How does an antibody hold a surface patch that is strongly charged in one spot and greasy in the next? This target presents neighboring lysines on a loop, with a helix on one side and a strand on the other. The lysines invite acidic partners, the strand offers nonpolar side chains, and a few acidic groups nearby would welcome the opposite charge. Each binder residue has to suit its own small neighborhood.

The target is Prp, the ribosomal processing cysteine protease, from Catonella; the sequence shown may be one domain of it. The binder is an antibody Fv, a heavy and a light variable domain. Every structure and every binding outcome described here was computed, not measured. Residues are numbered sequentially along each chain as shown.

Target sequence: MIKVVVSVDKNGDYKSIEFSGHALFADYGNDIVCAAVSILALNTLNSIEALCGDEFNAIDNAAKGYLKAEFKGKLSEKADLLMKSLMLGLDGISHEYGKKFITILRQEV

Starting binder, heavy then light: VH: EVQLVESGGGLVQPGRSLRLSCTTSGFTFSDYDISWFRQAPGKGLEWVGFIVIKKHGSTAEYAAFVKGRFTISRDDSRSIAYLQMTSLKPEDTAVYYCSRDDHLDTNFDYWGQGTLVTVSS VL: DILMTQTPLSLSVTPGQPASISCKSSQSLVDSDGNTNLYWYLQKPGQSPQLLIYEVSKRASGVPERFSGSGSGTDFTLKIRRVEAEDVGVYYCMQDLLLPYTFGQGTKVEIK

Modelled complex:
Amino acid sequence: MIKVVVSVDKNGDYKSIEFSGHALFADYGNDIVCAAVSILALNTLNSIEALCGDEFNAIDNAAKGYLKAEFKGKLSEKADLLMKSLMLGLDGISHEYGKKFITILRQEV
Amino acid sequence: EVQLVESGGGLVQPGRSLRLSCTTSGFTFSDYDISWFRQAPGKGLEWVGFIVIKKHGSTAEYAAFVKGRFTISRDDSRSIAYLQMTSLKPEDTAVYYCSRDDHLDTNFDYWGQGTLVTVSS
Amino acid sequence: DILMTQTPLSLSVTPGQPASISCKSSQSLVDSDGNTNLYWYLQKPGQSPQLLIYEVSKRASGVPERFSGSGSGTDFTLKIRRVEAEDVGVYYCMQDLLLPYTFGQGTKVEIK
Repeated sequence: MIKVVVSVDKNGDYKSIEFSGHALFADYGNDIVCAAVSILALNTLNSIEALCGDEFNAIDNAAKGYLKAEFKGKLSEKADLLMKSLMLGLDGISHEYGKKFITILRQEV
Repeated sequence: EVQLVESGGGLVQPGRSLRLSCTTSGFTFSDYDISWFRQAPGKGLEWVGFIVIKKHGSTAEYAAFVKGRFTISRDDSRSIAYLQMTSLKPEDTAVYYCSRDDHLDTNFDYWGQGTLVTVSS
Repeated sequence: DILMTQTPLSLSVTPGQPASISCKSSQSLVDSDGNTNLYWYLQKPGQSPQLLIYEVSKRASGVPERFSGSGSGTDFTLKIRRVEAEDVGVYYCMQDLLLPYTFGQGTKVEIK
């Protein structure tokens, strides 16, 4: 099971996103859900950095299937859109495969 | 008409192995995930693990206290799920239940009658 | 792990009187779709568990109207408006938001 925890402030601005799952970001073999979540997460964060220029702290442990991004301040309009796109994709995977594969939690901070 | 029947329980010595079966009827087995639960004598219910439908790869998940010792499998052609238990401990003594759920809605609406596993020297 | 705490652990009720069981979770059971992942099961003496309530307040098929569930977030209640002899047993709340699925300790309901 993949667990995604997204943190937003009271204005709805993204503060962090955390991914965990045994095979996530590592050797997921034939696990298509882990593969899909891994590429969505990595592509989104790489795009925020390379295309939007927004800064974030990344804490990762690929051997443990762990990644957390902590955004430094309010995201640019472009980076915010990329985060919304990521959440749309993750919601789609969750609705297709169910909570046994991926659970998304939203927290207000 | 929906029926699940657990079998294979009994008395076994610590360190030994035992395989439980969950035989099902009255529904399309391939459309349902199967969960195993247990209940130690006089105690509450505890989730053991599940196996998902073949459409989603028949992957299994386990509670931490059994991970590495128990294996869940399914045979869709026979409509049977299995719980293979190894390295059994006295703490594994319980009535074991199987239940189904729709992978879209995780209601455990039907349960078997249970099979008792006693791990004692 | 999400801890599920039931109170009381034992309840002795005069037939025809109401009964109320509390279940508290160590964290919110609300998922990203806004659904609340809280269930109630009854285990009658010598029987396997049976589903009573799903999604906080929805009665499973064949469950009498005297059973009702309520609550939100982390605090949930199962009520039996008029307890009958067939309602004796142990009641469990359960969550399936996160693995491992966890149950409350159970509330034993007896007729006085």

On the target, M87, D91, H95, E96 and Y97 lie in helices; K3, V6 and T103 to R106 lie in strands; M1 and G98 to F101 lie in loops. The starting design is the first lead.

What happens if an acid facing a lysine becomes greasy? The first variant carries light D96I, in the third light-chain loop, where D96 forms a salt bridge with target K99. The mutation is predicted to be neutral, so the current lead stays as it is. I96 makes no steady contact with the target, but light D31 now packs against K99 and pairs with its charge, and heavy T106 hydrogen-bonds to K100. Light N37 and L97 each lose a hydrogen bond. A likely reading is that a nearby acid stands in for the missing one.

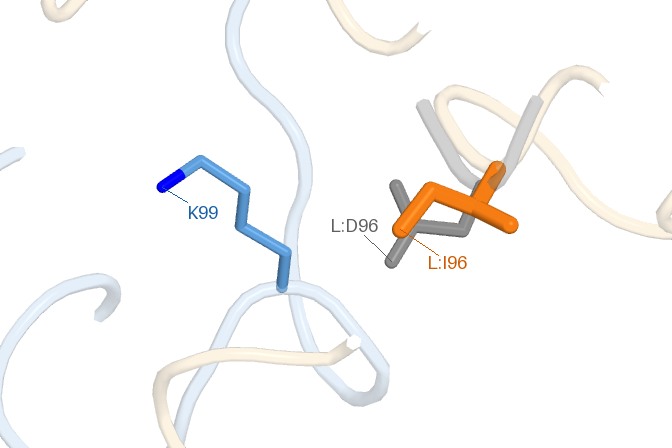
Close-up of light D96I, with the old side chain in gray, the new one in orange and target residue K99 in blue. In every panel, a dashed line is a polar contact in that particular model; the text goes by what most predictions agree on, which may be fewer bonds.

The second heavy-chain loop places H56 against target Y97 and F101. Does a longer, positively charged side chain suit this spot, as in heavy H56K? This variant outperforms the lead in silico and becomes the current lead. K56 still packs on Y97 and F101, and it adds a salt bridge with E96 and a hydrogen bond to that residue's backbone. Heavy T59 also comes to rest on F101. The probable gain is charge pairing: lysine is positive and E96 negative.

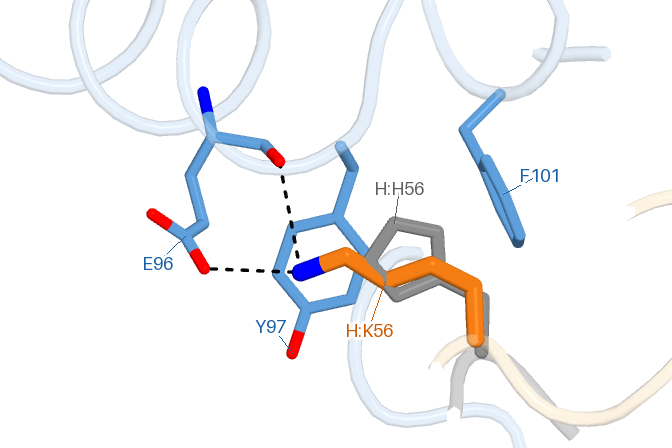
Close-up of heavy H56K with target residues E96, Y97 and F101.

Can a small polar residue do the work of an acid beside K100? The next variant combines heavy D101T + light L29V. D101, in the third heavy-chain loop, forms a salt bridge with K100, while L29, in the first light-chain loop, has no steady target contact. Together the two are predicted to weaken binding, and the lead is unchanged. T101 keeps a hydrogen bond to K100, and V29 still touches nothing steadily. Elsewhere, K56 trades its salt bridge with E96 for a hydrogen bond to the backbone of Y97, and contacts from heavy T59 and H103 disappear. Threonine has no charge to offer the lysine, which may account for the drop, though the pair was not separated.

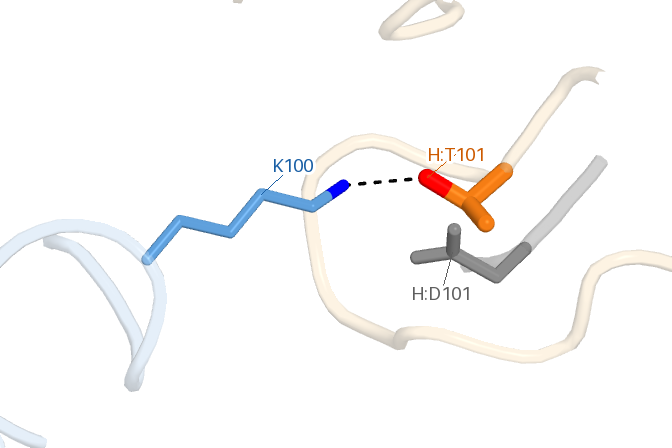
Close-up of heavy D101T with target residue K100.

Light S32, in the first light-chain loop, sits on target I104, with one hydrogen bond between the two backbones and another from its side chain to the I104 backbone. What does a large aromatic ring do there, as in light S32F? The computed answer is no real change: the mutation is predicted to be neutral and is not carried forward. F32 keeps the backbone pairing and reaches V6, M87, D91, I104 and R106, but the serine side chain's hydrogen bond is gone. The wider contact might be expected to help, and the contacts alone do not explain why it brings no gain here.

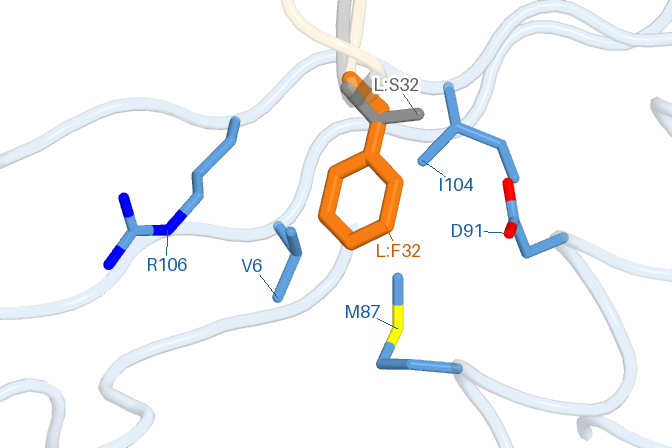
Close-up of light S32F with target residues V6, M87, D91, I104 and R106.

Now consider two light-chain changes made together, N37H + L99Q. N37, in the first loop, hydrogen-bonds to K99; L99, in the third, packs on M1. Is the pair worth having? It is expected to help, and both mutations join H56K in the current lead. H37 packs on K99 instead of hydrogen-bonding to it. Q99 stays against M1 and adds a hydrogen bond to the backbone of K100, while heavy T106 gains one to K99. Glutamine's polar side chain can form a hydrogen bond that leucine's cannot, a plausible contribution, but the credit cannot be divided between the two mutations.

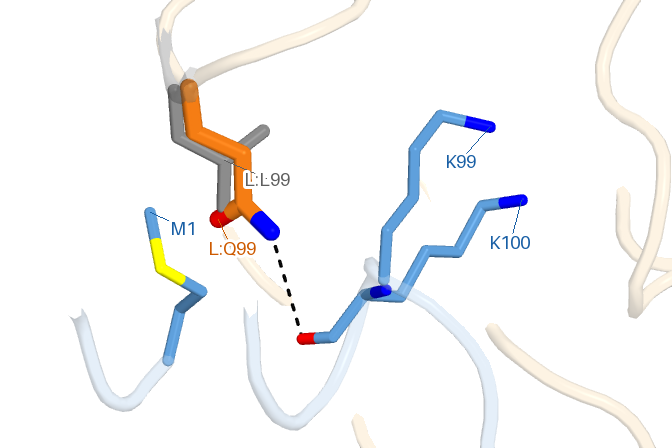
Close-up of light L99Q with target residues M1, K99 and K100.

How much polarity does the third light-chain loop accept? Take light L98Q + Y101E. L98 packs on M1, K3 and T103, whereas Y101 only grazes K100. The variant strongly underperforms in silico, and the lead holds. The model finds no reliable placement for either new side chain, so there are no new contacts to interpret. Replacing a nonpolar side chain with a polar one may cost packing at position 98, but this variant cannot say which mutation does the harm.

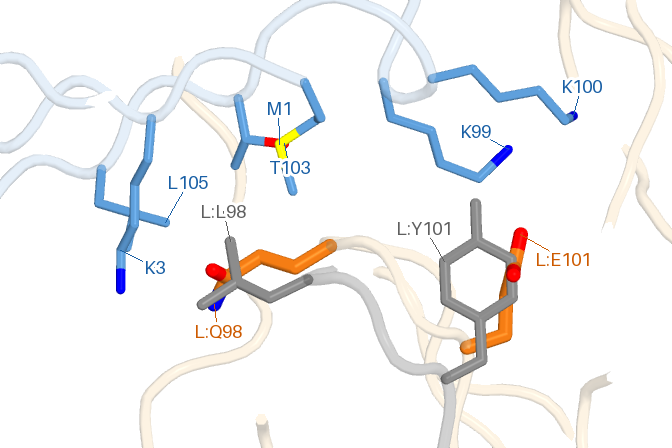
Close-up of light L98Q and Y101E with target residues M1, K3, K99, K100, T103 and L105.

In the first heavy-chain loop, D33 both packs on K100 and forms a salt bridge with it. If the packing could be kept without the charge, would that be enough? Heavy D33V puts this to the test. The mutation is predicted to be highly deleterious, and the lead is kept. V33 does still pack on K100, but the salt bridge is lost. Light D31 and light D33 both pair with K99 instead, while heavy V52 leaves K100 and heavy T59 and H103 lose their contacts. The likeliest cause is the uncharged valine, which leaves K100 without one of its acidic partners.

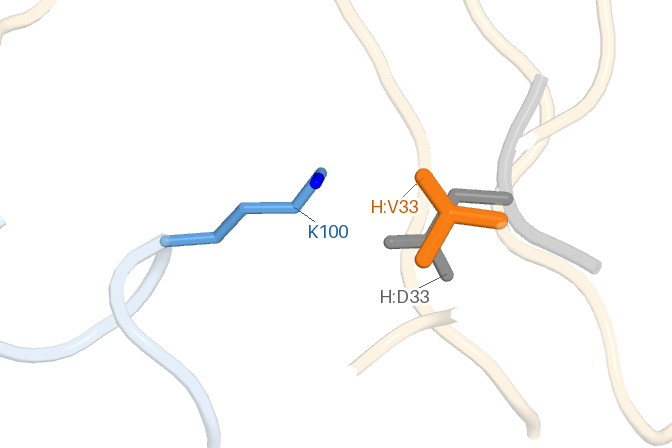
Close-up of heavy D33V with target residue K100.

Next come two light-chain mutations, D33T + L97Y. Light D33, in the first loop, hydrogen-bonds to H95, and L97, in the third, packs on T103 and L105. Can the site take a shorter polar group and a bulkier aromatic one at once? Binding is predicted to weaken greatly, and neither mutation is kept. No dependable position emerges for T33 or Y97. Tyrosine's extra size may not fit where leucine did, but the contacts cannot confirm that, nor can they separate the two mutations.

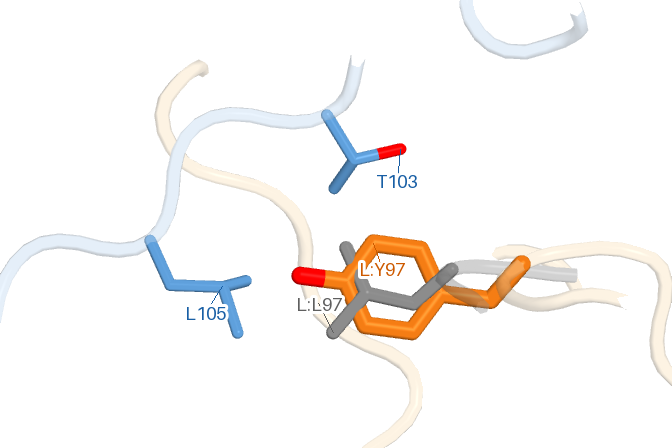
Close-up of light L97Y with target residues T103 and L105.

Does a residue that hardly meets the target matter? Light Y101G tests this by removing the whole side chain from a tyrosine that only skims K100. The variant is expected to hurt binding severely, so Y101 stays in the lead. G101 makes no steady contact. Light L97 gains a backbone hydrogen bond to T103, while Q99 packs on K100 but gives up its hydrogen bond to that residue's backbone. Such small shifts do not explain so large a loss; perhaps the aromatic ring mainly supports the binder's own loop.

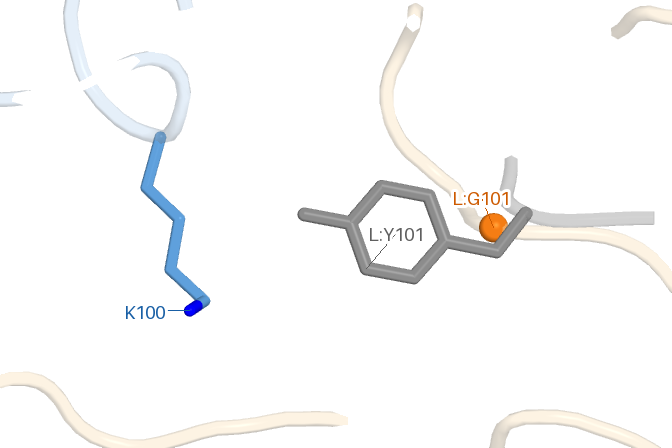
Close-up of light Y101G with target residue K100.

Does the answer for light S32F change now that the lead carries H37 and Q99? S32 has the same contacts as before: two hydrogen bonds to the backbone of I104, one from its own backbone and one from its side chain, plus packing on that residue. This time the mutation is predicted to strengthen binding, and F32 enters the current lead beside heavy K56, light H37 and light Q99. The ring packs on V6, M87, D91 and I104, the backbone pairing remains, and H37 gains a hydrogen bond to K99. Broad nonpolar contact probably favors phenylalanine, though the contacts do not settle why it pays only in this background.

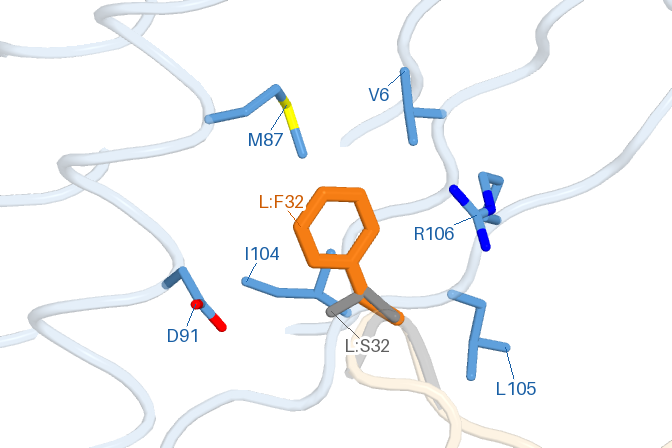
Close-up of light S32F with target residues V6, M87, D91, I104, L105 and R106.

What do two prolines do to the third heavy-chain loop? The variant is heavy D102P + T106P. D102 has no steady contact with the target, and T106 only brushes K99 and K100. The pair is predicted to be neutral, and the lead does not change. P102 remains free of the target and P106 skims K100 alone. Around K99, light D31 and light D33 form salt bridges while light D96 loses its own and H37 loses its hydrogen bond. One acid replacing another could explain the even result.

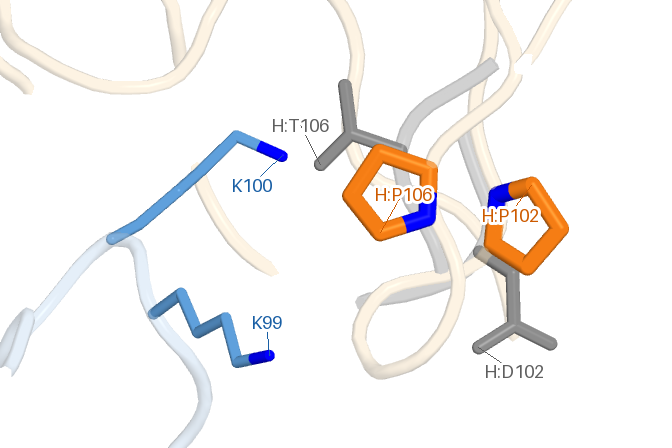
Close-up of heavy T106P and D102P with target residues K99 and K100.

Heavy V52 packs on K100 and F101, and light L98 packs on K3 and T103. What follows from heavy V52L + light L98Q, which enlarges one nonpolar side chain and makes the other polar? A steep predicted loss of binding follows, and the lead stands. Neither L52 nor Q98 settles into a trustworthy position. The polar glutamine is a reasonable suspect, but its effect is again mixed with that of another mutation.

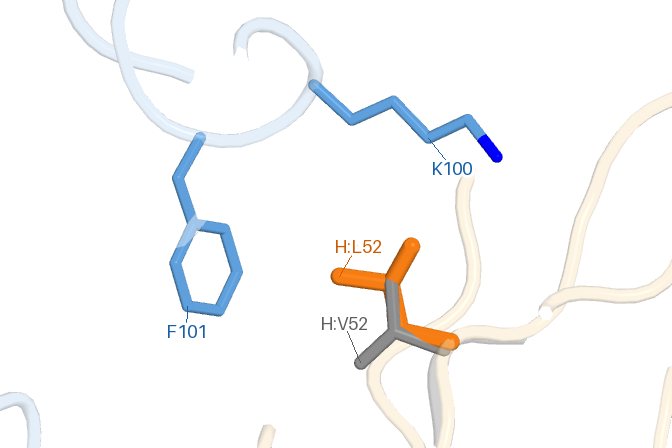
Close-up of heavy V52L with target residues K100 and F101.

Is proline at heavy position 106 tolerated without its companion at 102? In heavy T106P alone, the threonine being replaced lightly touches K99 and K100. The variant underperforms the lead in silico, so T106 is retained. P106 has no steady contact with the target. Losing a faint touch is a thin explanation, and the contacts do not show why adding D102P offsets the cost.

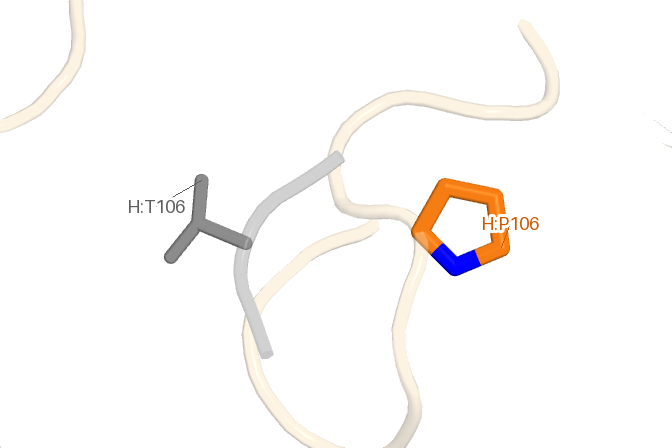
Close-up of heavy T106P, with the old binder laid onto the new pose and no target residue close enough to be drawn.

Finally, is the nonpolar character of light L97 important in itself? Light L97Q tests it alone. L97 packs on T103 and L105 and forms a backbone hydrogen bond to T103. The mutation is predicted to be strongly deleterious, leaving the lead as it was. Q97 still packs on L105 but loses both contacts with T103. A polar side chain is probably a poorer match for this partly greasy strand.

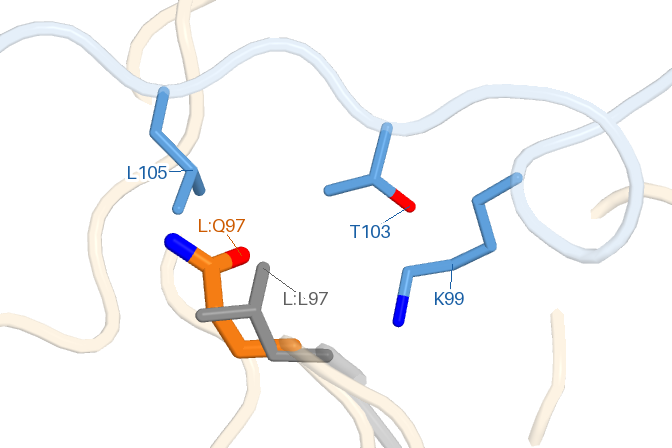
Close-up of light L97Q with target residues K99, T103 and L105.

The best design overall therefore carries heavy H56K and light S32F + N37H + L99Q, and it is predicted to bind far better than the start.

Final binder, heavy then light: VH: EVQLVESGGGLVQPGRSLRLSCTTSGFTFSDYDISWFRQAPGKGLEWVGFIVIKKKGSTAEYAAFVKGRFTISRDDSRSIAYLQMTSLKPEDTAVYYCSRDDHLDTNFDYWGQGTLVTVSS VL: DILMTQTPLSLSVTPGQPASISCKSSQSLVDFDGNTHLYWYLQKPGQSPQLLIYEVSKRASGVPERFSGSGSGTDFTLKIRRVEAEDVGVYYCMQDLLQPYTFGQGTKVEIK

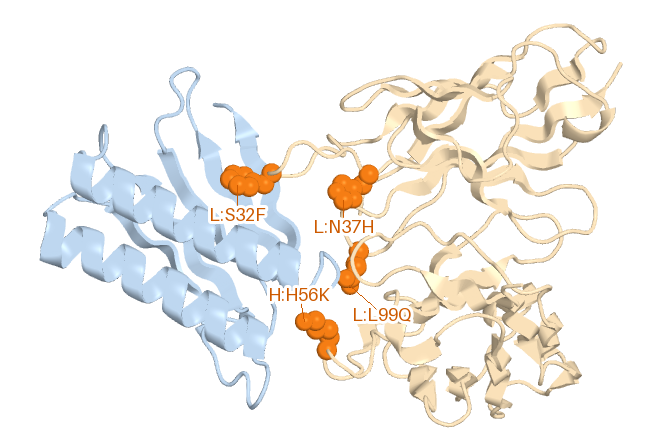
The whole final complex, with the target in pale blue, the binder in pale orange and the side chains that differ from the start as orange spheres.

What, then, does this target want from a binder? The predictions favor acids around K100: heavy D33 most clearly, and probably heavy D101, whose replacement was tested only alongside another mutation. K99 is more forgiving, since light D96 could be replaced in the starting design without a predicted cost. Near E96, Y97 and F101, they favor a long, positive side chain at heavy 56.

Along the strand, light 97 should stay leucine; glutamine alone is predicted to be costly, and tyrosine fared badly in a pair. Leucine at light 98 also looks valuable, though glutamine there was never tried alone. An aromatic ring at light 32 suits the patch around V6, M87 and I104, with a benefit that depends on the rest of the design. Histidine at light 37 and glutamine at light 99 are favored as a pair.

The predictions also advise against removing light Y101, however little it touches the target, and against placing proline at heavy 106 by itself. Above all, they favor matching each side chain to its neighbor: acid to lysine, lysine to glutamate, and nonpolar groups to the strand.